The starting design was an antibody Fv posed against a putative MutT family protein from an unclassified Streptomyces. All structures and all effects on binding described here came from prediction, not from laboratory testing.

Target sequence: MTGEESRYTLPVHVHVLVRSGDRVLLLRRSDQLPGGGRWQLPGGHLEEGESVPAAAARELAEETGLFVQEADLRFVHATHYRTSMGAGRLALFFLAGHCTGSVRNLEPDRCRETGFFAMDDLPSGLLPDTARALAAGGDAFSTAGWDPAPDPAPR

Starting design: VH: EVQLLESGGGLEQPGGSLRLSCVVSGFKFSHRFLNWVRQAPGKGLEWVAIIDGFSGKSYHADSVKGRFTISRDDSKNTLFLQMNNLRAEDTAVYYCTTMPDSLGYGTFDFWGQGTLVTVSS VL: DIVMTQSPLSLPVSPGEPASISCRSTQSVIFNNLNELDWYLQKPGQSPQLLIYLASERESGVPDRFSGSGSGTYFTLKISRVEAEDFGVYYCVQAAQLPITFGQGTKLEIK

This is the structural model for those sequences.
């Protein structure tokens, strides 16, 4: 219900870049999920009751078993995007510093494999938000889906 | 693991009402858009309504605006379509279906089996 | 509203032959540099199943005899060699904007 004053709210997604040299960790989606076989960064939704860095560390641990201290997460990029259905979302990307543990596939019903890929040899079939983030080129902030659509074919 | 199970279809008279349900398992509603898509006998597919699983904001096709209302009950993980003032042209199989909220991804990725609504005098 | 027009609406094909279906939109379906255009197959008595998304990406489990191409306002689905399980009705759909709109369907049927 709209109470006395409803405020616009939006979901926050957190994503974690884990590097090994010039390689980045990607997770391959289960064939039983939408976009099955496609690759993405570790991550997920921010939940009520936790900070953004805590969510990033939590998602990384839940999906891979890698542990990173919140103080070792470095913010690298944010994307404020609008879906084609008109809904706004905020994606936040963190570079993980020192991690402990070894990469494992801890959610095999959602992820069929993991891998480290060189930035110049990324797998085909990246999810679009992952591909965008990996191409960001050092800028701290971007928008997507807020610009007017390109001109259509003649009508 | 993801399942969408529609129910609530049936025979109704013009001017009557029906409420369709779609019980969803295997994901959180707040992570997706939820839709109703219908198909009249022997005809093509028609989008009916969408709800943002996070905000609850909804949109309806012009053909049903003012008569149909999409809604959800988070505690039951159930999507609804309230159908009022039914017309013969509303006769169709109604599918519930989902769509990711990811950037650049407007795909109906999971579908229920559909529930038949028949409106005849 | 973006109108999606498929051609042909009925396509008789013998098994083993190629098939090609076109889909044209009245406006560009590009959103954020991606073609928001999907192809679905609906077999009799079944729910639609996704074949191609983002104009050209095959969904997991879809055979490589299916291919999608095109950009902006004109799209093509090709089947290099039609098999028995390919018969049914094919739909293109845009989700670049509301309302979401489908093509009329193309019935692929045995010749």
């Amino acid at each position: 219900m709209t109470g006395e004053e409803s405020r616009y709210t939006l979901p926050v997604h957190v994503h974690v870049l884990v590097r090994s040299g010039d390689r980045v960790l990607l997770l391959r989606r289960s064939d039983q999920l939408p976009g099955g076989g496609r690759w993405q960064l570790p991550g997920g939704h921010l939940e009520e009751g936790e900070s953004v860095p805590a969510a990033a560390a939590r998602e990384l641990a839940e999906e891979t078993g890698l542990f990173v201290q919140e103080a070792d997460l470095r913010f690298v990029h944010a994307t404020h995007y609008r879906t084609s259905m008109g809904a706004g979302r905020l994606a936040l990307f963190f570079l993980a510093g020192h991690c402990t543990g070894s990469v494992r596939n801890l959610e095999p019903d959602r992820c069929r494999e993991t891998g480290f890929f060189a930035m110049d040899d990324l797998p085909s079939g990246l999810l679009p938000d992952t591909a965008r983030a990996l191409a960001a080129g050092g800028d701290a902030f971007s928008t997507a889906g807020w610009d007017p659509a390109p001109d259509p074919a003649p009508r | 693991e993801v399942q969408l199970l529609e129910s609530g279809g049936g025979l109704e008279q013009p001017g009557g009402s029906l409420r369709l349900s779609c019980v969803v398992s295997g994901f959180k509603f707040s992570h997706r858009f939820l839709n109703w898509v219908r198909q009249a006998p022997g005809k093509g597919l028609e989008w009916v309504a969408i709800i943002d699983g996070f905000s609850g904001k909804s949109y309806h096709a012009d053909s049903v605006k003012g008569r149909f209302t999409i809604s959800r009950d988070d505690s039951k993980n159930t999507l609804f379509l309230q159908m009022n003032n039914l017309r013969a042209e509303d006769t169709a199989v109604y599918y519930c279906t989902t769509m990711p909220d990811s950037l650049g991804y407007g795909t109906f990725d999971f579908w229920g089996q559909g529930t038949l609504v028949t409106v005849s005098s | 509203d973006i109108v999606m027009t498929q051609s042909p609406l009925s396509l008789p094909v013998s098994p083993g032959e190629p098939a090609s279906i076109s889909c044209r939109s009245t406006q560009s379906v590009i959103f954020n540099n991606l073609n928001e255009l999907d192809w679905y197959l609906q077999k009799p008595g079944q729910s639609p199943q996704l074949l191609i998304y983002l104009a050209s990406e095959r969904e997991s489990g879809v055979p490589d005899r299916f291919s999608g191409s095109g950009s902006g306002t004109y799209f093509t689905l090709k089947i290099s060699r039609v098999e028995a399980e390919d018969f049914g009705v094919y739909y293109c759909v845009q989700a670049a904007q509301l309302p979401i709109t489908f093509g009329q369907g193309t019935k692929l049927e045995i010749k």

Residues are numbered sequentially along each chain, not by an antibody scheme. Binder residues carry the prefix VH or VL, and those without one belong to the target.

The Fv gathered VH F33, VH I50, VH M99, VL L98 and VL I100 around M85, in a target loop, while VH D52 and VH D101 formed salt bridges with the nearby R89. VH F54 lay against T9, L10 and P11, and VH F110 against L33 and P34. From CDR-H3, VH L103 reached Y81, D129 and A144. Beside it, CDR-L1 covered R82 to S84, A144 and G145. This design served as the first lead.

The first candidate carried VL I30V+F31L, in CDR-L1. VL I30 had no stable contact with the target, whereas VL F31 rested on R82, T83, S84 and G145. With these mutations, the complex was predicted to form less readily, and the lead was kept. VL V30 remained out of contact, and VL L31 retained only S84. The smaller leucine probably could not cover the surface spanned by the ring, although the valine may also have altered the loop's support.

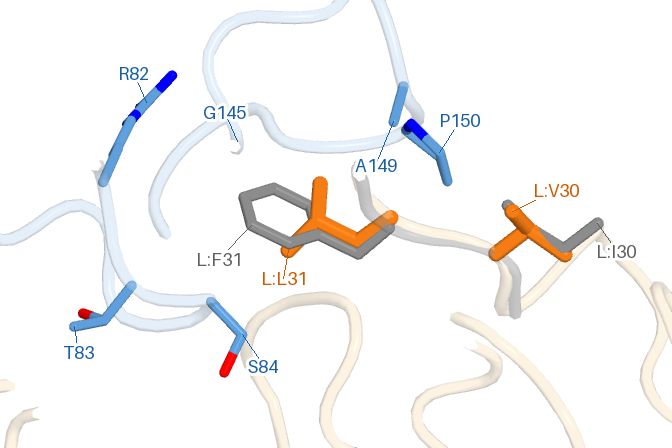
VL I30V+F31L near target R82, T83, S84 and G145, with old side chains in gray, new ones in orange and target residues in blue. In every panel, a dashed line is a polar contact in that particular model; the text goes by what most predictions agree on, which may be fewer bonds.

Next came VH G26E+VL N32Q. VH G26, in CDR-H1, only grazed R110, and VL N32, in CDR-L1, lay against A144. Owing to the pair, the modelled interaction was undermined, and neither mutation was retained. VH E26 found no steady partner. VL Q32 hydrogen-bonded to R132 and the R82 backbone and touched A144 and G145, but VH L103 lost Y81 and A144. The longer amide may have gained its bonds at the cost of displacing this neighbor.

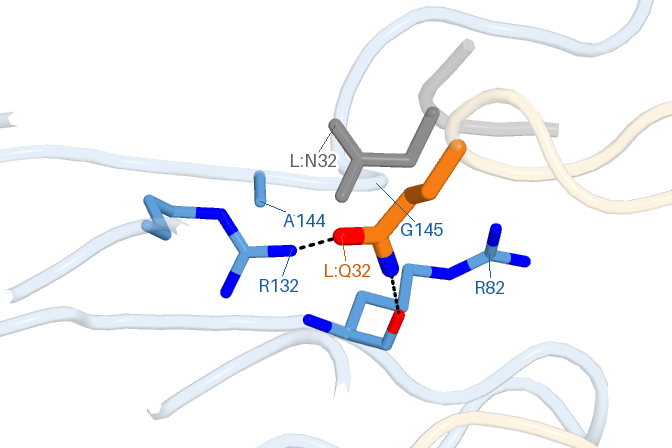
VL N32Q with target R82, R132, A144 and G145.

In VH F33L+G104F, the CDR-H1 phenylalanine had contacted T83, M85 and A87, and the CDR-H3 glycine had brushed P128. Assessed against the target, this variant showed a predicted loss in affinity and was set aside. VH L33 kept M85 and A87 but not T83. VH F104 settled on P128, while the adjacent VH L103 left A144. A bulky ring in place of a flexible glycine may have strained the loop, but the two mutations' effects were not separated.

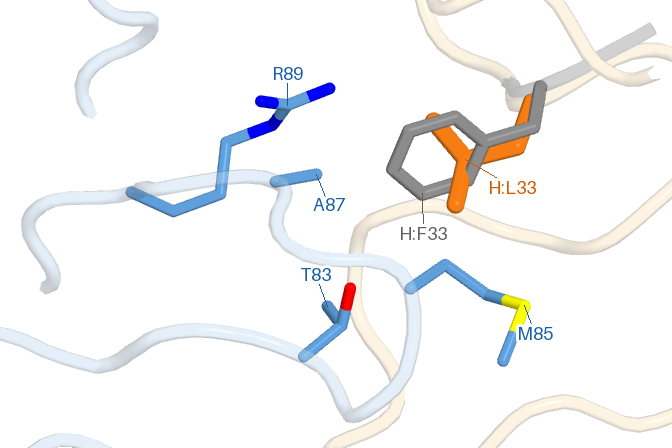
VH F33L with target T83, M85, A87 and R89.

VH G26K+VL L98T altered the glycine near R110 and a CDR-L3 leucine that touched M85. In the predictions, the pair appeared roughly neutral for binding, so the current lead stayed. VH K26 made no lasting contact, and VL T98 still met M85. That edge of the methionine's pocket evidently tolerated a smaller, more polar residue.

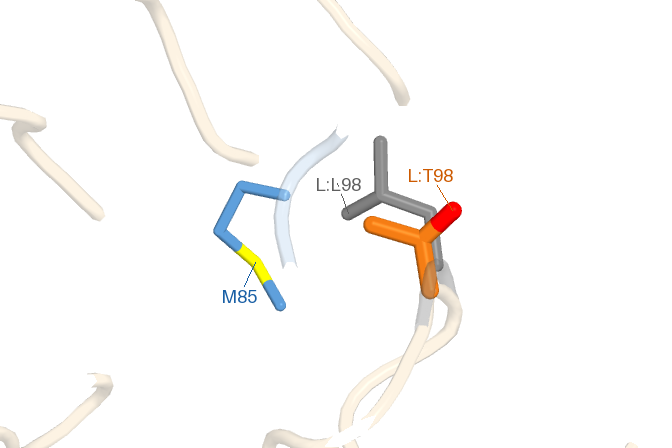
VL L98T with target M85.

The following candidate was VH R32Y+S58T. VH R32, in CDR-H1, had only marginal contact with P34, and VH S58, in CDR-H2, had no steady contact. Placed in the current lead, these mutations shifted predicted binding favorably, and the candidate became the new lead. VH Y32 lay against P34 and VH T58 stayed clear of the target, while VH L103 lost A144. Aromatic rings stack well on proline, and an arginine may have been unwelcome near R29 and R38. The tyrosine was thus the likelier contributor, though it was not tested alone.

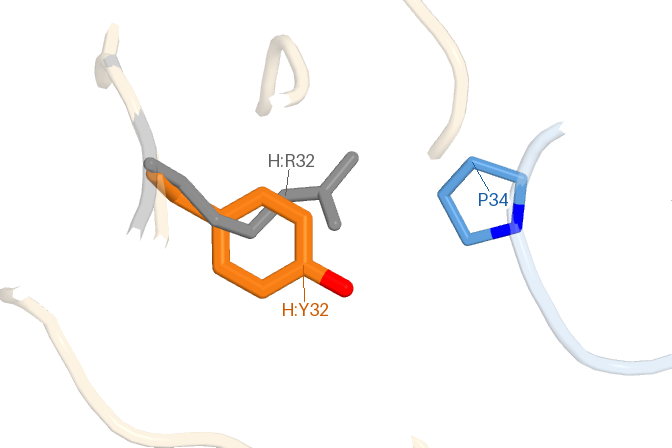
VH R32Y with target P34.

VH H31D+VL E59H replaced a CDR-H1 histidine that touched and hydrogen-bonded to H45, and a CDR-L2 glutamate that skimmed G36. With both present, the binder's computed grip held about steady, and they were not carried forward. VH D31 was left just grazing H45, VL H59 lightly touched G36 and R38, and VH D109 gained a salt bridge with R38. Either the H45 contact mattered little or the new bridge offset its loss.

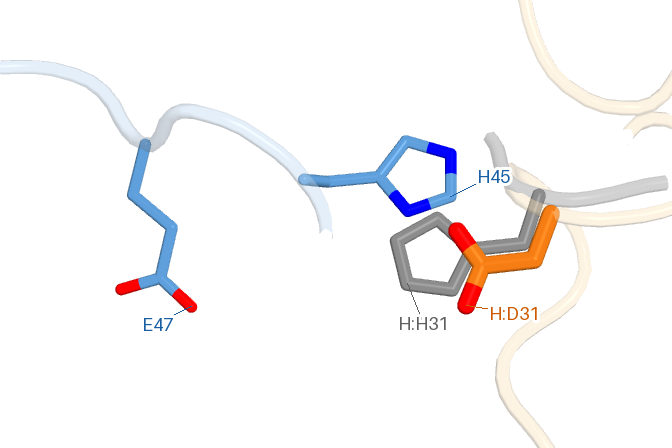
VH H31D with target H45 and E47.

VH H31E+VL L98W revisited the histidine bonded to H45 and the leucine beside M85. The mutated binder was predicted to form its complex about as readily as the current lead, which was kept. VH E31 touched H45 without the hydrogen bond. VL W98 contacted M85, bonded to its backbone and reached A153 and P154, while VH F33 lost T83. Those added contacts near the C-terminus involved a probably flexible tail and may have been worth little.

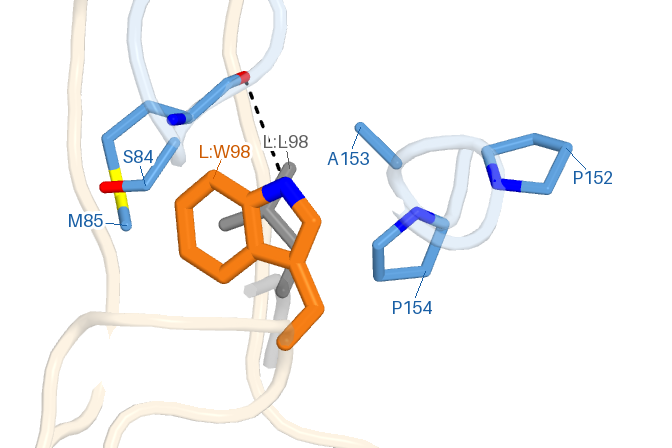
VL L98W with target S84, M85, P152, A153 and P154.

VH T58W+Y105E changed a CDR-H2 and a CDR-H3 residue, neither of which steadily touched the target in the current lead. The modelled interaction was essentially undisturbed, and the pair was dropped. VH E105 formed salt bridges with R29 and R38 and touched L127. VH W58 met R155, and VH Y59 and VH D62 also engaged the tail. The contacts alone did not explain the lack of gain, though exposed salt bridges often barely repay the cost of shedding water.

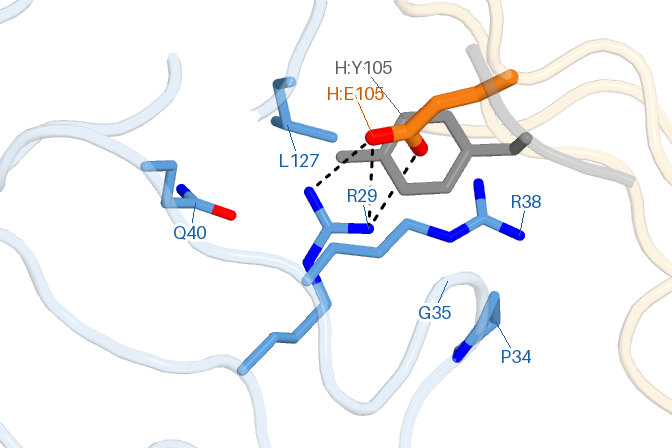
VH Y105E with target R29, P34, G35, R38, Q40 and L127.

In VH M99L+VL N32L, the CDR-H3 methionine had rested against M85 and the CDR-L1 asparagine against A144. This variant showed a large predicted loss in affinity and was discarded. VH L99 scarcely reached M85, VL L32 still touched A144, and VL F31 lost R82. The branched leucine may have fitted poorly at the base of CDR-H3, and VL L32 offered no polar group near R132 and the target backbone. Both replacements of VL N32 had now accompanied a loss, which suggested a preference for the short amide, but each had come with a second mutation.

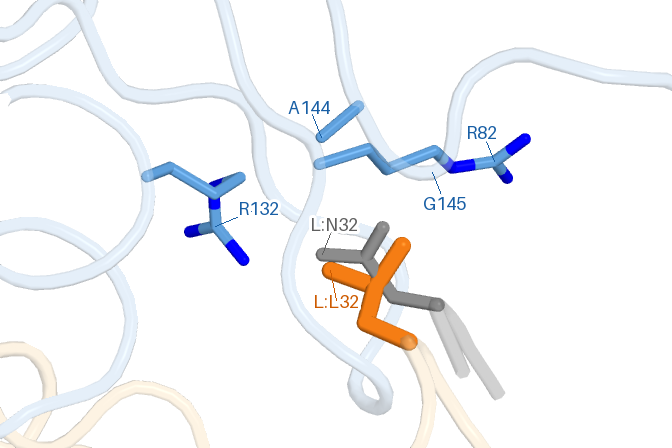
VL N32L with target R82, R132, A144 and G145.

VL E59S was tried alone, at the glutamate that skimmed G36. It appeared neutral for predicted binding, and the current lead was unchanged. VL S59 had no stable contact, which suggested that this position contributed little in that pose.

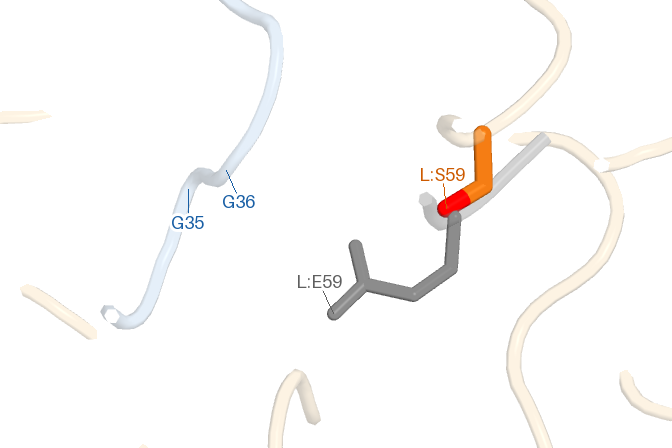
VL E59S with target G35 and G36.

VH F33L+P100Y replaced the phenylalanine on T83, M85 and A87, together with a CDR-H3 proline on P34. Introduced into the current lead, the pair moved predicted binding in a favorable direction, and both mutations were carried forward. The pose shifted. VH L33 kept only M85, whereas VH Y100 spanned R29, P34 and L127. VH S102 gained L127, P128 and a hydrogen bond to the D129 backbone. Contacts of VH M99 with M85, VH F54 with T9 and VL S60 with D31 were lost. Since VH F33L had also appeared in a losing candidate, the tyrosine was the more plausible driver, perhaps by filling space beside P34 and freeing the loop from the proline's constraint.

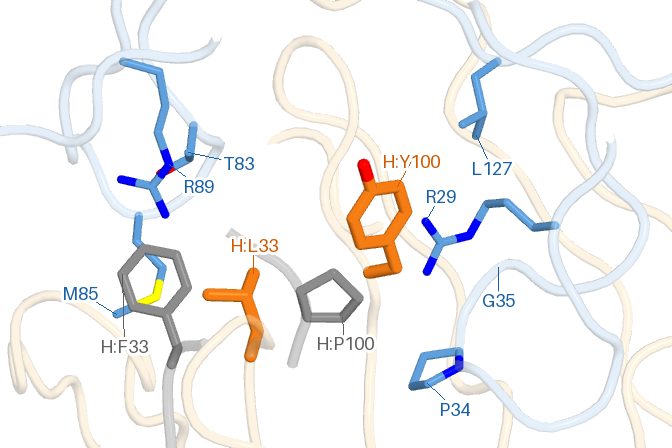
VH F33L+P100Y with target R29, P34, G35, T83, M85, R89 and L127.

VH G53D changed a CDR-H2 glycine that had no steady target contact. With the aspartate present, the binder's predicted hold tightened, and this candidate became the current lead. VH D53 joined VH D52 in forming a salt bridge with R89. VH Y32 gained a hydrogen bond to R29, VH D101 gained one to the S84 backbone, and VH F54 recovered T9, while VL F31 left T83 and S84. The gain could be assigned to this single mutation, probably because a second carboxylate anchored the arginine and helped seat the surrounding loops.

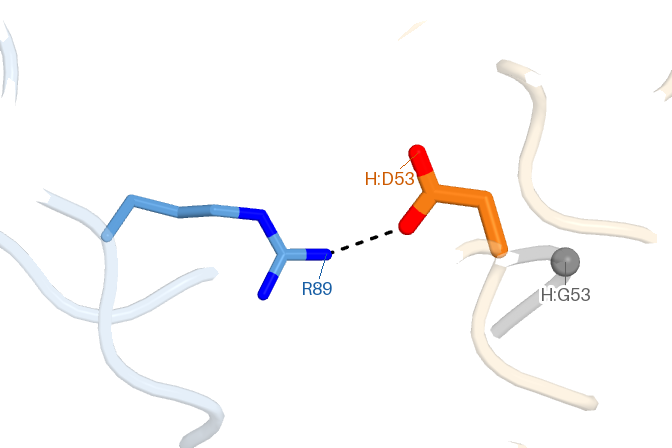
VH G53D with target R89.

VH L103Y+Y105R lay in CDR-H3. The leucine sat among Y81, P128, D129, R132 and A144, and the tyrosine just brushed P128. With these changes, the complex was expected to form less readily, and the current lead was retained. VH Y103 kept the leucine's partners and added a hydrogen bond to T79, while VH R105 only grazed S84. However, VH S102 lost P128 and its bond to the D129 backbone, and VH K57 lost M85. The larger ring may have pushed the loop out of place, or the added positive charge may have suited this arginine-rich face poorly.

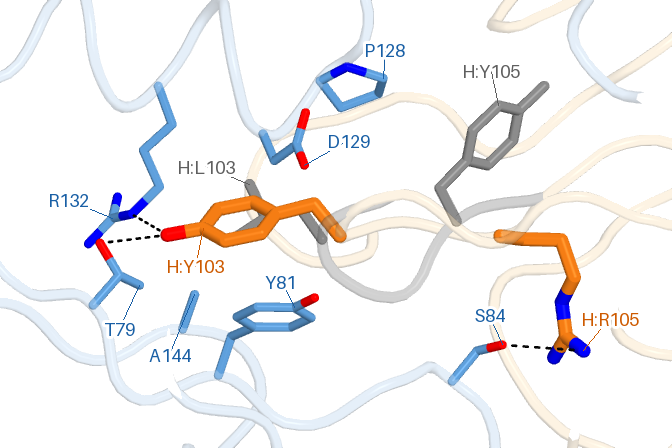
VH L103Y+Y105R with target T79, Y81, S84, P128, D129, R132 and A144.

VH F54L+D101N replaced the CDR-H2 ring on T9, L10 and P11, and the CDR-H3 aspartate that touched T83 and hydrogen-bonded to the side chain and backbone of S84. As a result, the predicted interaction was weakened, and neither was adopted. VH L54 reached only P11, and VH N101 lost the S84 bonds and scarcely met T83. VH Y100 gained G35, but VH S102 left L127 and P128, and VH K57 left M85. Reduced nonpolar coverage and the removal of a strong hydrogen-bond acceptor could each have contributed.

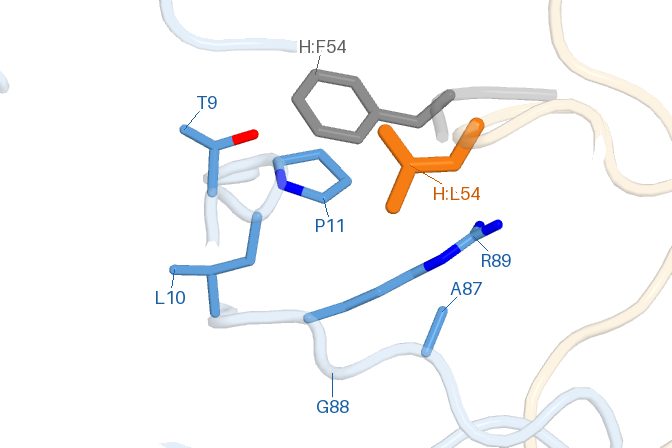
VH F54L with target T9, L10, P11, A87, G88 and R89.

The best design overall was therefore the lead obtained with VH G53D, which carried VH R32Y+F33L+G53D+S58T+P100Y and an unchanged VL. It was predicted to bind far better than the starting design, with a confidently modelled interface.

Final design: VH: EVQLLESGGGLEQPGGSLRLSCVVSGFKFSHYLLNWVRQAPGKGLEWVAIIDDFSGKTYHADSVKGRFTISRDDSKNTLFLQMNNLRAEDTAVYYCTTMYDSLGYGTFDFWGQGTLVTVSS VL: DIVMTQSPLSLPVSPGEPASISCRSTQSVIFNNLNELDWYLQKPGQSPQLLIYLASERESGVPDRFSGSGSGTYFTLKISRVEAEDFGVYYCVQAAQLPITFGQGTKLEIK

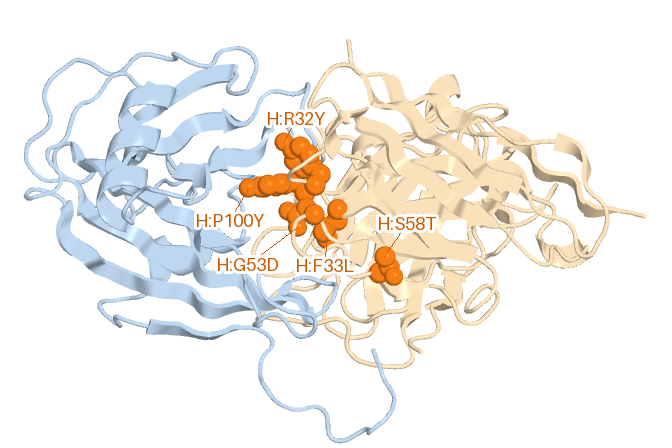
The final complex, with the target in pale blue, the binder in pale orange and side chains that differ from the start as orange spheres.

Taken together, the predictions favored aromatic side chains around P34, as at VH Y32, VH Y100 and VH F110, and paired carboxylates facing R89, at VH D52 and VH D53. The latter preference was the best supported, because VH G53D was the one gain made by a single mutation. The favored design also surrounded M85 with nonpolar surface, including VH L33 and VH I50, and kept the ring of VH F54 over T9 to P11. In CDR-H3, it used the acceptor VH D101 at S84, the small hydroxyl of VH S102 at D129, and the moderately sized VH L103 between Y81, R132 and A144.

On the evidence of paired mutations, the predictions disfavored shrinking VL F31 or VH F54, neutralizing VH D101, replacing VL N32 or VH M99, and adding bulk at VH L103 or VH G104. Changes at VH H31, VL E59 and VL L98, and extra contacts with the target's tail, brought little. New contacts were a poor guide when they came at the cost of the existing fit of CDR-H3.